# Nanobody design against a bacterial Rad51-like protein

The target is a bacterial DNA recombination and repair protein Rad51-like C-terminal domain-containing protein.

Target sequence: MERASSLCLSPPPGKMAGIFGDGACGLALRALAVPLLRAEAVVAVDGANRFDPYEISNAARARGGDAAEALSRVRVSRAFTCHQMEALLSRRLPEALSRFDARLALVLGLPETFTDADVPYAEACRVFRNCLSALRRLARAGTRVVLVGKGGPPARGGPPAVGPVPVDRTGFFRYLVRTADPVLLLRREECGLTWELRGGP

Starting nanobody, numbered sequentially along the chain: DVQLVESGGGVVQPGGSLRLSCVASGYTFSDLSLGWYRQAPGKEREKVAHIFSDGEADYADSAKGRFTISRDESKNTVYLQMNSLRPEDTAAYYCRAFNWRTLKAYWGQGTLVTVSS

Predicted structure:
């Protein structure tokens, strides 16, 4: 599992990686300890209040590294709405990556910012497409983009996907799983945490 | 193409002040974040100050409390106000712009600052 999460931090050029499911945020943050201890800067956008600095600091100490120094290399912004997420991904994230000379972007809770029922569904879809377009541009420009989030509900009799965009709000997660490469999927079972890695080099 | 033209460099005594200007032409200024870098002879280019497209600024430790970066949208210009100058501030100062829409960066040709008695 540690090797699988490390592979997700280095997606193929032009691709975006995904780490999804039970414990995905903790695993992704712990995996960041490696590049952070190698003096790499990381920019994160958090749409679900999932950023926990203790996951990074504990992992850095477990590796015999300086936790405060590792944390000093992380820059985090919070999005509370899908429009704030769009603004962060299209404008602030590119500027921060450039300013801090960072090549690694972590996006926590992207589909979760699209659950507000007061935003019309057509608007949510448009904003979601704009977020993906912004992230794809960064990936094509050489940024390692890693998407992290919870899995959606099991697909049981849900509406089918229509066209290249989701038809309901649970579909945003399913779309990310289909389009990310590589994808690490985590599931907590009765016997422990199970995982599956799809795609990659 | 984006052009960046720096000015305001020169020779100044220790403790003096200078204001550097960088005029950005050819593109929408509101799409740019801008910064100042400097390079002394024999040294690596280092960050001095940065201002995001929304106006938020940050500074290198060596610049905090002495230097102020600002932007003027009406003149397509970013400024670096340098106060309490020291001999170690002697360097070529470069304007850098980053366009968040195109993901392209641009450099000016530089302006020389010499701090000596």
């Amino acid at each position: 599992m540690e090797r699988a999460s490390s592979l997700c931090l280095s997606p193929p050029p032009g691709k975006m990686a995904g780490i999804f499911g039970d414990g995905a945020c903790g695993l992704a943050l712990r995996a960041l300890a490696v590049p952070l201890l190698r003096a790499e800067a990381v920019v994160a956008v958090d749409g679900a209040n999932r950023f926990d600095p203790y996951e990074i600091s504990n992992a850095a100490r477990a590796r015999g590294g300086d936790a405060a120094e590792a944390l000093s290399r992380v820059r985090v912004s919070r999005a509370f709405t899908c429009h704030q997420m769009e603004a962060l991904l299209s404008r602030r994230l590119p500027e921060a990556l450039s300013r801090f000379d960072a090549r690694l972007a972590l996006v926590l809770g992207l589909p979760e910012t699209f659950t507000d029922a007061d935003v019309p569904y057509a608007e949510a879809c448009r904003v979601f497409r704009n977020c993906l377009s912004a992230l794809r541009r960064l990936a094509r420009a050489g940024t390692r983009v890693v998407l992290v989030g919870k899995g959606g509900p099991p697909a049981r009799g849900g509406p089918p996907a229509v066209g290249p965009v989701p038809v309901d709000r649970t579909g945003f997660f399913r779309y990310l799983v289909r389009t990310a490469d590589p994808v690490l999927l985590l599931r907590r079972e009765e016997c422990g945490l199970t995982w599956e890695l799809r795609g990659g080099p | 193409d984006v052009q960046l033209v720096e000015s305001g460099g020169g020779v100044v005594q220790p403790g003096g002040s200078l204001r550097l200007s960088c005029v950005a032409s050819g593109y929408t200024f509101s799409d740019l974040s801008l910064g100042w870098y400097r390079q002394a002879p024999g040294k690596e280019r280092e960050k001095v100050a940065h201002i995001f497209s929304d106006g938020e600024a940050d500074y290198a430790d060596s610049a905090k409390g002495r230097f102020t970066i600002s932007r003027d949208e009406s003149k397509n210009t970013v400024y670096l106000q340098m106060n309490s100058l020291r001999p170690e501030d002697t360097a070529a100062y470069y304007c850098r712009a980053f366009n968040w829409r195109t993901l392209k960066a641009y450099w000016g040709q530089g302006t020389l600052v010499t701090v000596s008695s």

All structures and effects on binding here are computed rather than measured, each verdict resting on a model's assessment of the predicted interface.

## Step 1: F to H at position 52

The binder's F52, in CDR2, rests against target R92, E95 and R99. Histidine here is predicted to impair binding severely, so the starting design remains the incumbent. The variant has no reliable pose, but a smaller, more polar ring may cover the aliphatic stems of those charged side chains less well.

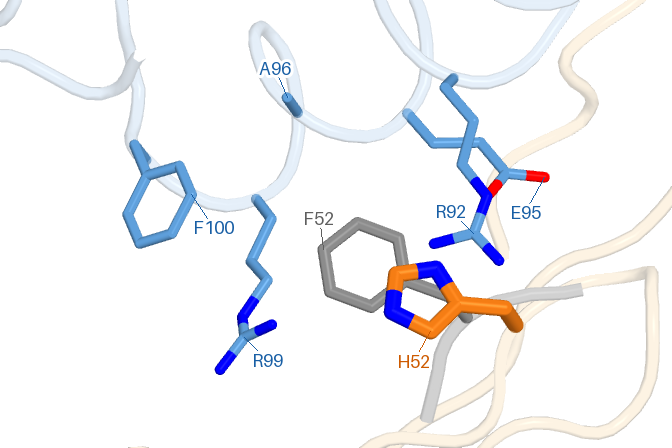
F to H at position 52 near target R92, E95 and R99, with the old side chain gray, the new one orange and target residues blue. Only one of the repeated predictions is pictured each time, with dashes for its possible hydrogen bonds; only those that persist from model to model count as bonds in the text.

## Step 2: W to P at position 100

In CDR3, the binder's W100 lies against target R91 and E95. The swap is predicted to impair binding greatly and is dropped. No dependable placement emerges. Proline removes the broad indole ring and constrains the loop backbone, and either could account for the loss.

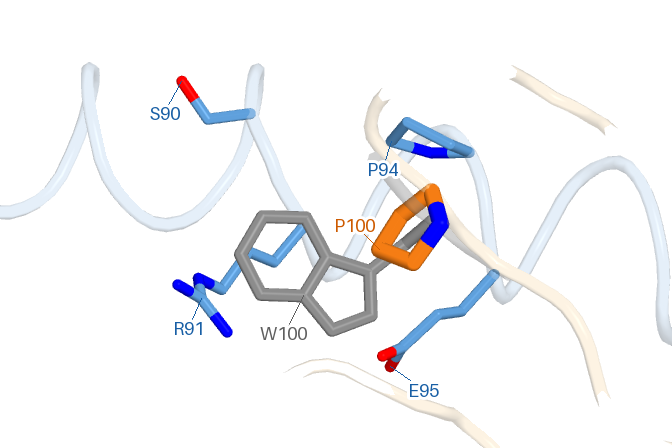
W to P at position 100, beside target S90, R91, P94 and E95.

## Step 3: F to W at position 52

This swap enlarges the CDR2 ring that meets target R92, E95 and R99. It is predicted to improve binding, and the variant becomes the incumbent. W52 keeps those neighbors and also reaches target A96 and F100. The gain probably comes from extending the packing onto these nonpolar side chains.

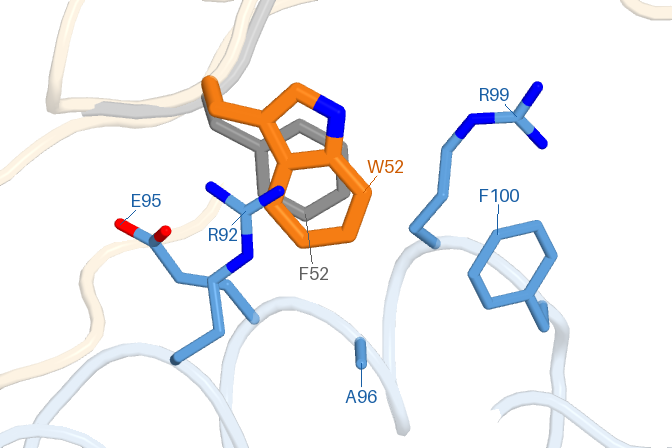
F to W at position 52, with target R92, E95, A96, R99 and F100.

## Step 4: D to Q at position 54

The binder's D54, in CDR2, forms a salt bridge with target R92. With glutamine, predicted binding is essentially unchanged, and the incumbent keeps D54. Q54 leans on target R91 instead, while the binder's S53 loses its hydrogen bonds to that arginine. Either the lost interactions contribute little or the new packing offsets them.

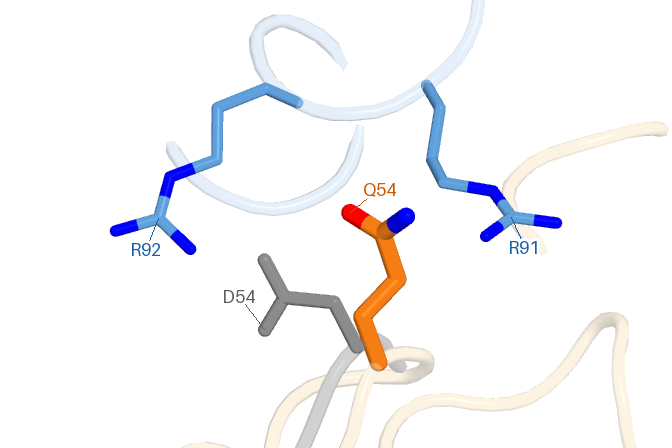
D to Q at position 54, next to target R91 and R92.

## Step 5: R to H at position 101

The binder's R101, in CDR3, hydrogen bonds through its backbone to target R137. Histidine is predicted to impair binding, so arginine stays. H101 makes the same backbone bond, which leaves the decline unexplained by the contacts.

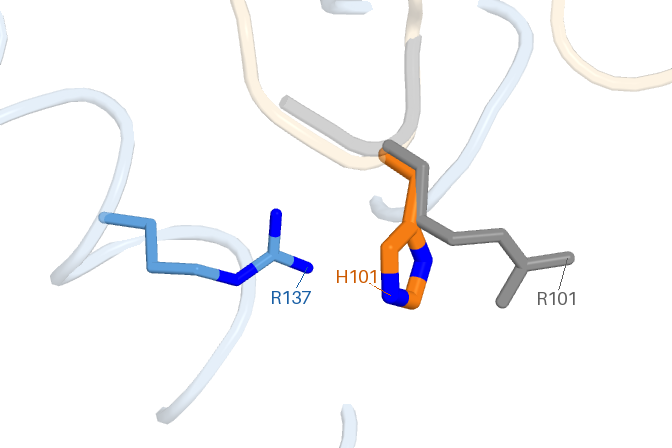
R to H at position 101, beside target R137.

## Step 6: W to D at position 100

In the incumbent, W100 touches target S90, R91 and E95. Putting a small acid in its place is predicted to impair binding sharply, and the incumbent stands. The model cannot place this variant with confidence. Aspartate could in principle pair with target R91, but it gives up most of the packing surface and may be repelled by target E95.

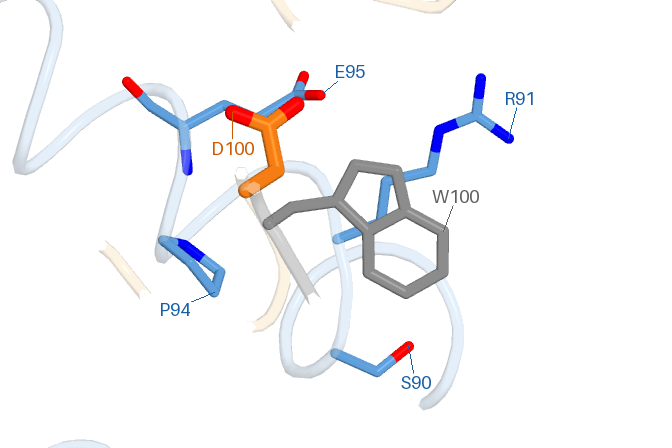
W to D at position 100, overlaid on the incumbent's pose near target S90, R91, P94 and E95.

## Step 7: H to Q at position 50

The binder's H50, in CDR2, sits against target R99. Glutamine is predicted to impair binding heavily and is not kept. The resulting pose is too uncertain to interpret. A flat ring may support the arginine in a way that a flexible amide of similar size cannot.

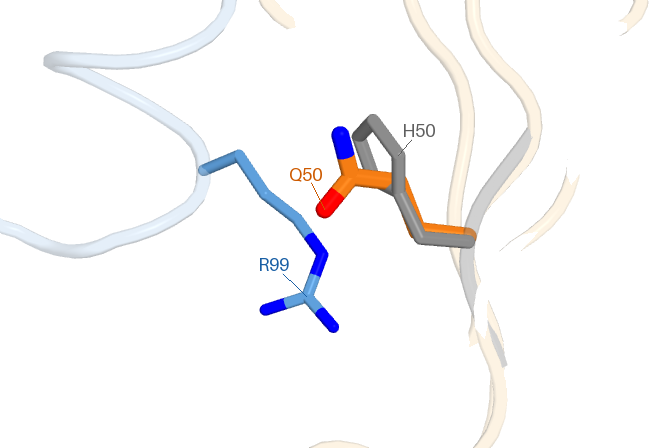
H to Q at position 50, laid onto the incumbent's pose beside target R99.

## Step 8: S to R at position 33

The binder's S33, in CDR1, touches target E95, and arginine brings a charge complementary to that acid. The swap is predicted to impair binding severely, so serine remains. No trustworthy pose results. Crowding is a plausible cause: the binder's W52, S53, F98 and W100 already gather around the same glutamate, leaving little space for a long side chain.

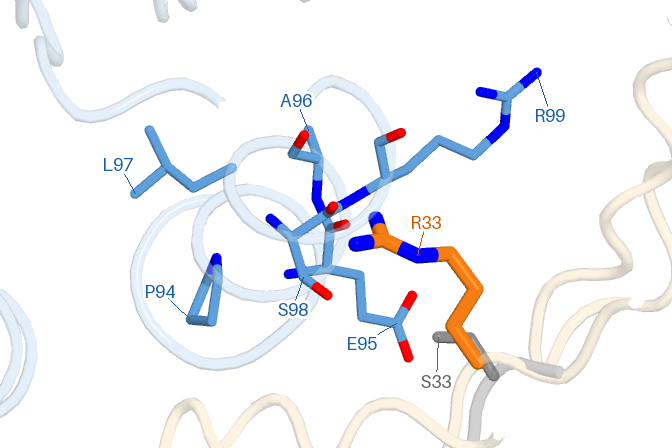
S to R at position 33, superimposed on the incumbent's pose along target P94 through R99.

## Step 9: D to Y at position 58

The binder's D58, in CDR2, makes a salt bridge with target R99. Tyrosine is predicted to impair binding by a wide margin, and D58 is retained. The variant finds no convincing placement. Lost charge pairing is a likely cause, particularly with the binder's positive K47 also close to that arginine, although the added bulk could contribute.

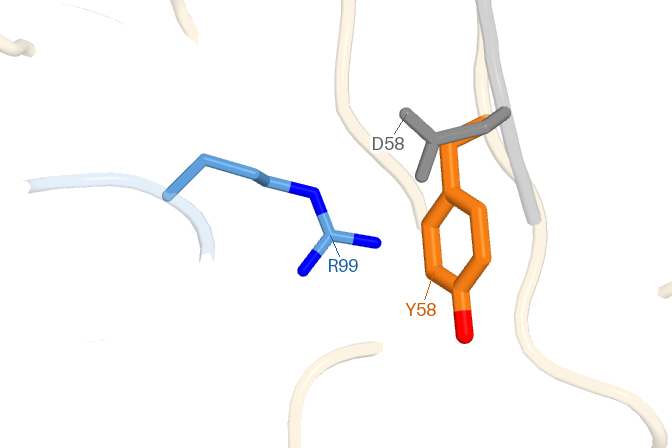
D to Y at position 58, overlaid on the incumbent's pose with target R99.

## Step 10: W to Y at position 100

This swap keeps an aromatic ring where the binder's CDR3 meets target S90, R91 and E95. It is predicted to impair binding greatly, leaving the incumbent in place. New contacts cannot be assigned reliably. Aromatic character alone appears insufficient, which suggests that the size or shape of the indole matters.

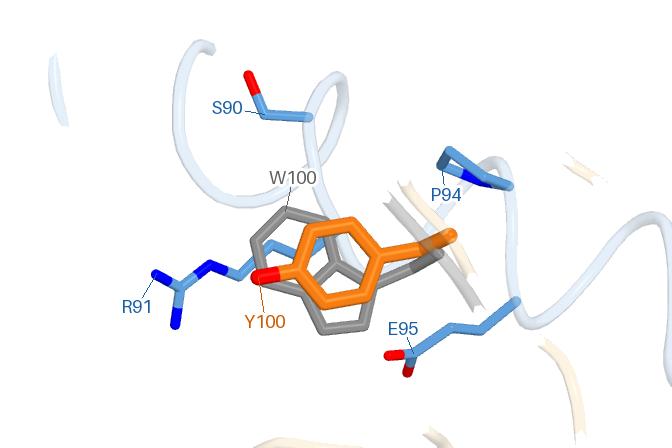
W to Y at position 100, near target S90, R91, P94 and E95.

## Step 11: W to D at position 52

The incumbent's W52 spans target R92, E95, A96, R99 and F100. Aspartate is predicted to impair binding, and tryptophan stays.

D52 forms a salt bridge with target R92 but lies near the like charge of target E95. Elsewhere, the binder loses the E56 salt bridge to target R92, the S33 contact with target E95 and the S53 backbone hydrogen bond to target R91. The new ion pair apparently cannot replace broad packing. It may, however, explain why aspartate holds a defined pose where histidine does not.

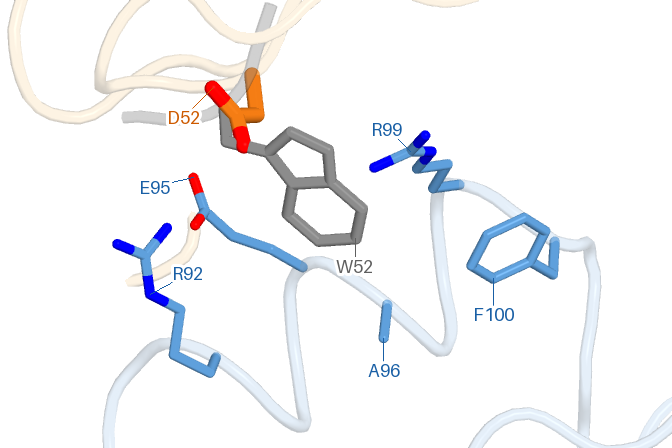
W to D at position 52, among target R92, E95, A96, R99 and F100.

## Step 12: W to Q at position 100

A neutral amide replaces the binder's indole against target S90, R91 and E95. Glutamine is predicted to impair binding drastically and is set aside. The model gives no secure pose. Glutamine can donate a hydrogen bond, as tryptophan can, but like proline, aspartate and tyrosine it lacks the large fused ring that this site seems to favor.

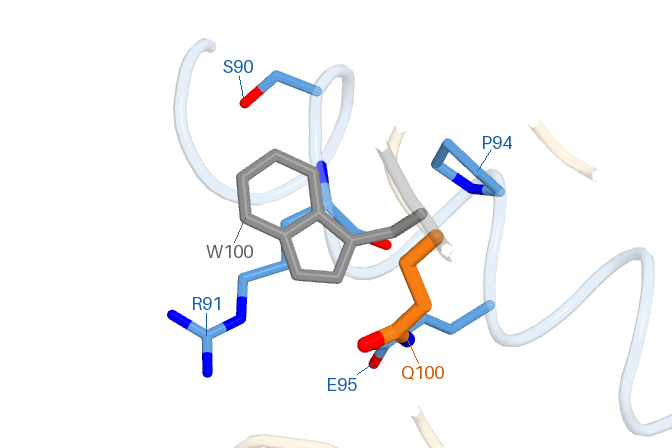
W to Q at position 100, laid onto the incumbent's pose by target S90, R91, P94 and E95.

## Step 13: S to Y at position 53

The binder's S53, in CDR2, hydrogen bonds to target R91 and E95 through its hydroxyl, and to R91 through its backbone too. The swap is predicted to impair binding severely, so S53 carries forward. Where the variant would sit is unclear. Since losing the bonds to target R91 is tolerated in step 4, the likelier causes are tyrosine's bulk or a lost bond to target E95.

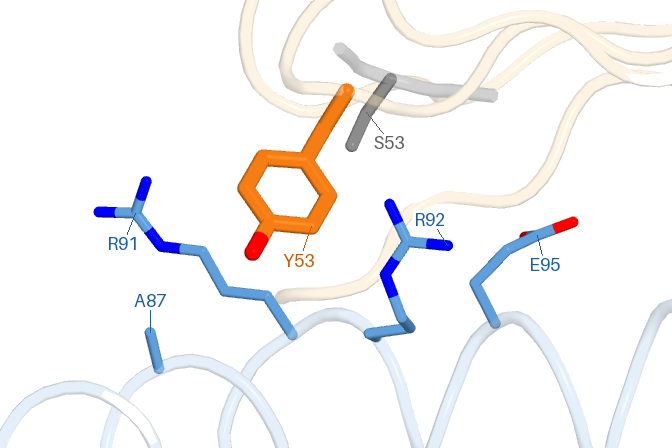
S to Y at position 53, with target A87, R91, R92 and E95.

## Step 14: F to S at position 98

In CDR3, the binder's F98 covers target P94, E95 and S98. Shrinking it to serine is predicted to impair binding sharply, and the incumbent is unchanged. No credible pose remains. Removing the ring probably leaves a gap over the target helix that a small hydroxyl cannot fill.

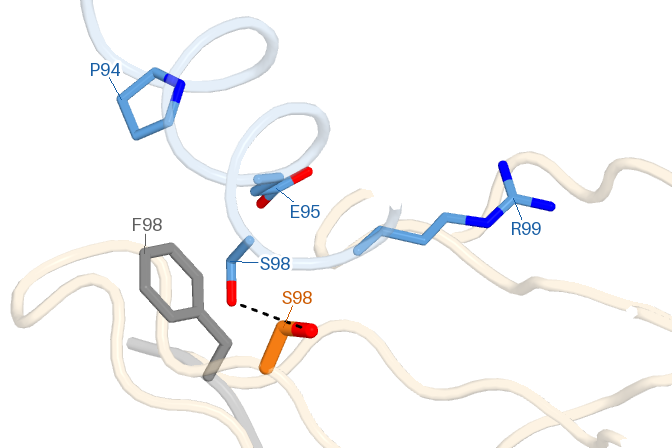
F to S at binder position 98, facing target P94, E95, S98 and R99.

## Step 15: R to Y at position 96

The binder's R96, at the base of CDR3, hydrogen bonds to target S98. Tyrosine is predicted to impair binding greatly and is discarded. The variant cannot be positioned with any certainty. A rigid phenol may miss the bond that the long, flexible arginine makes, or may disturb the loop's shape.

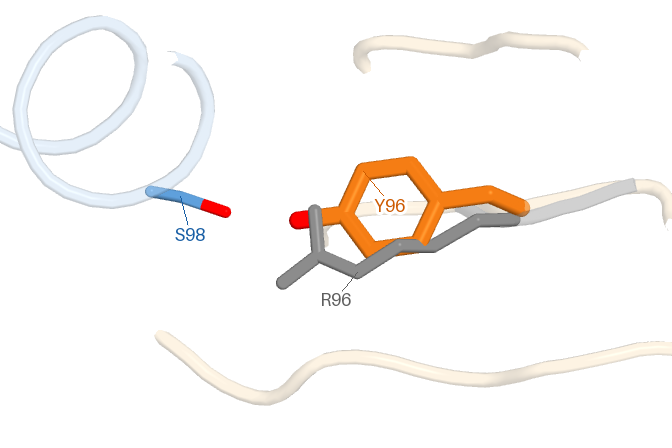
R to Y at position 96, superimposed on the incumbent's pose beside target S98.

## Step 16: E to M at position 56

The binder's E56, in CDR2, forms a salt bridge with target R92. Methionine is predicted to improve binding, and this variant becomes the incumbent. M56 has no persistent contact with the target, and the binder's S33 no longer touches target E95, so the contacts do not explain the gain. One possibility is that the glutamate, in a loop that also carries D54 and D58, costs more in repulsion or desolvation than its salt bridge returns.

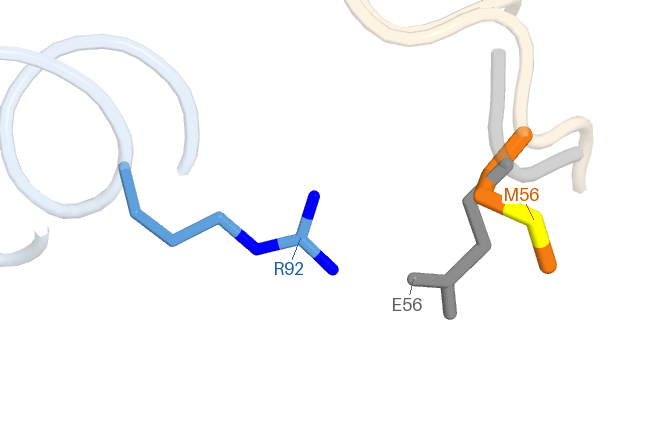
E to M at position 56, near target R92.

## The design with F to W at position 52 and E to M at position 56

The best design overall carries these two swaps: DVQLVESGGGVVQPGGSLRLSCVASGYTFSDLSLGWYRQAPGKEREKVAHIWSDGMADYADSAKGRFTISRDESKNTVYLQMNSLRPEDTAAYYCRAFNWRTLKAYWGQGTLVTVSS

Together they are predicted to improve binding greatly over the starting nanobody, with moderate confidence in the modelled interface.

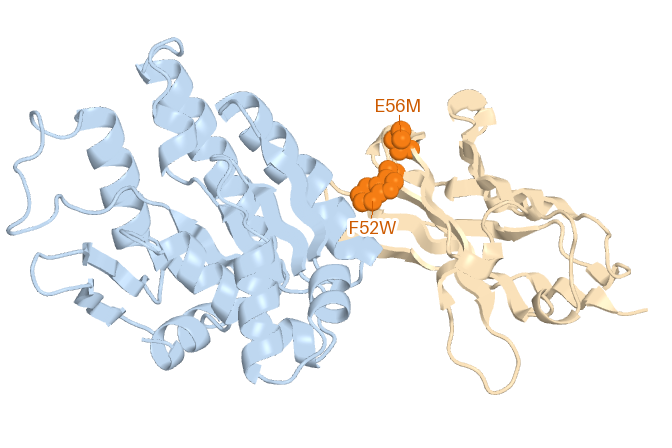
The whole final complex, with the target pale blue, the binder pale orange and the changed side chains, W52 and M56, as orange spheres.

## What this target wants from a binder

The predictions favor broad aromatic packing over the target's helical surface from S90 to F100, despite its many charges. Tryptophan is the best residue tried at binder position 52, where it reaches target A96 and F100. The binder's F98 covers target P94 and E95, and its W100, against target S90, R91 and E95, tolerates none of the replacements tried, even tyrosine.

Around those rings, the predictions favor specific polar partners. The binder's H50 ring and acidic D58 attend to target R99, its small S53 bonds to target R91 and E95, and its R96 reaches target S98. Arginine is preferred to histidine at binder position 101, although the contact with target R137 runs through the backbone. The binder's K47 meets target R99 and its L103 rests on target P94, R137 and L138, but neither is tested by a swap.

Salt bridges to target R92 look dispensable: glutamine is tolerated at binder position 54, and methionine is favored at 56. The changes to avoid, on these predictions, are shrinking the binder's aromatic side chains, placing bulky residues at its positions 33 and 53, and giving up its partners for target S98 and R99.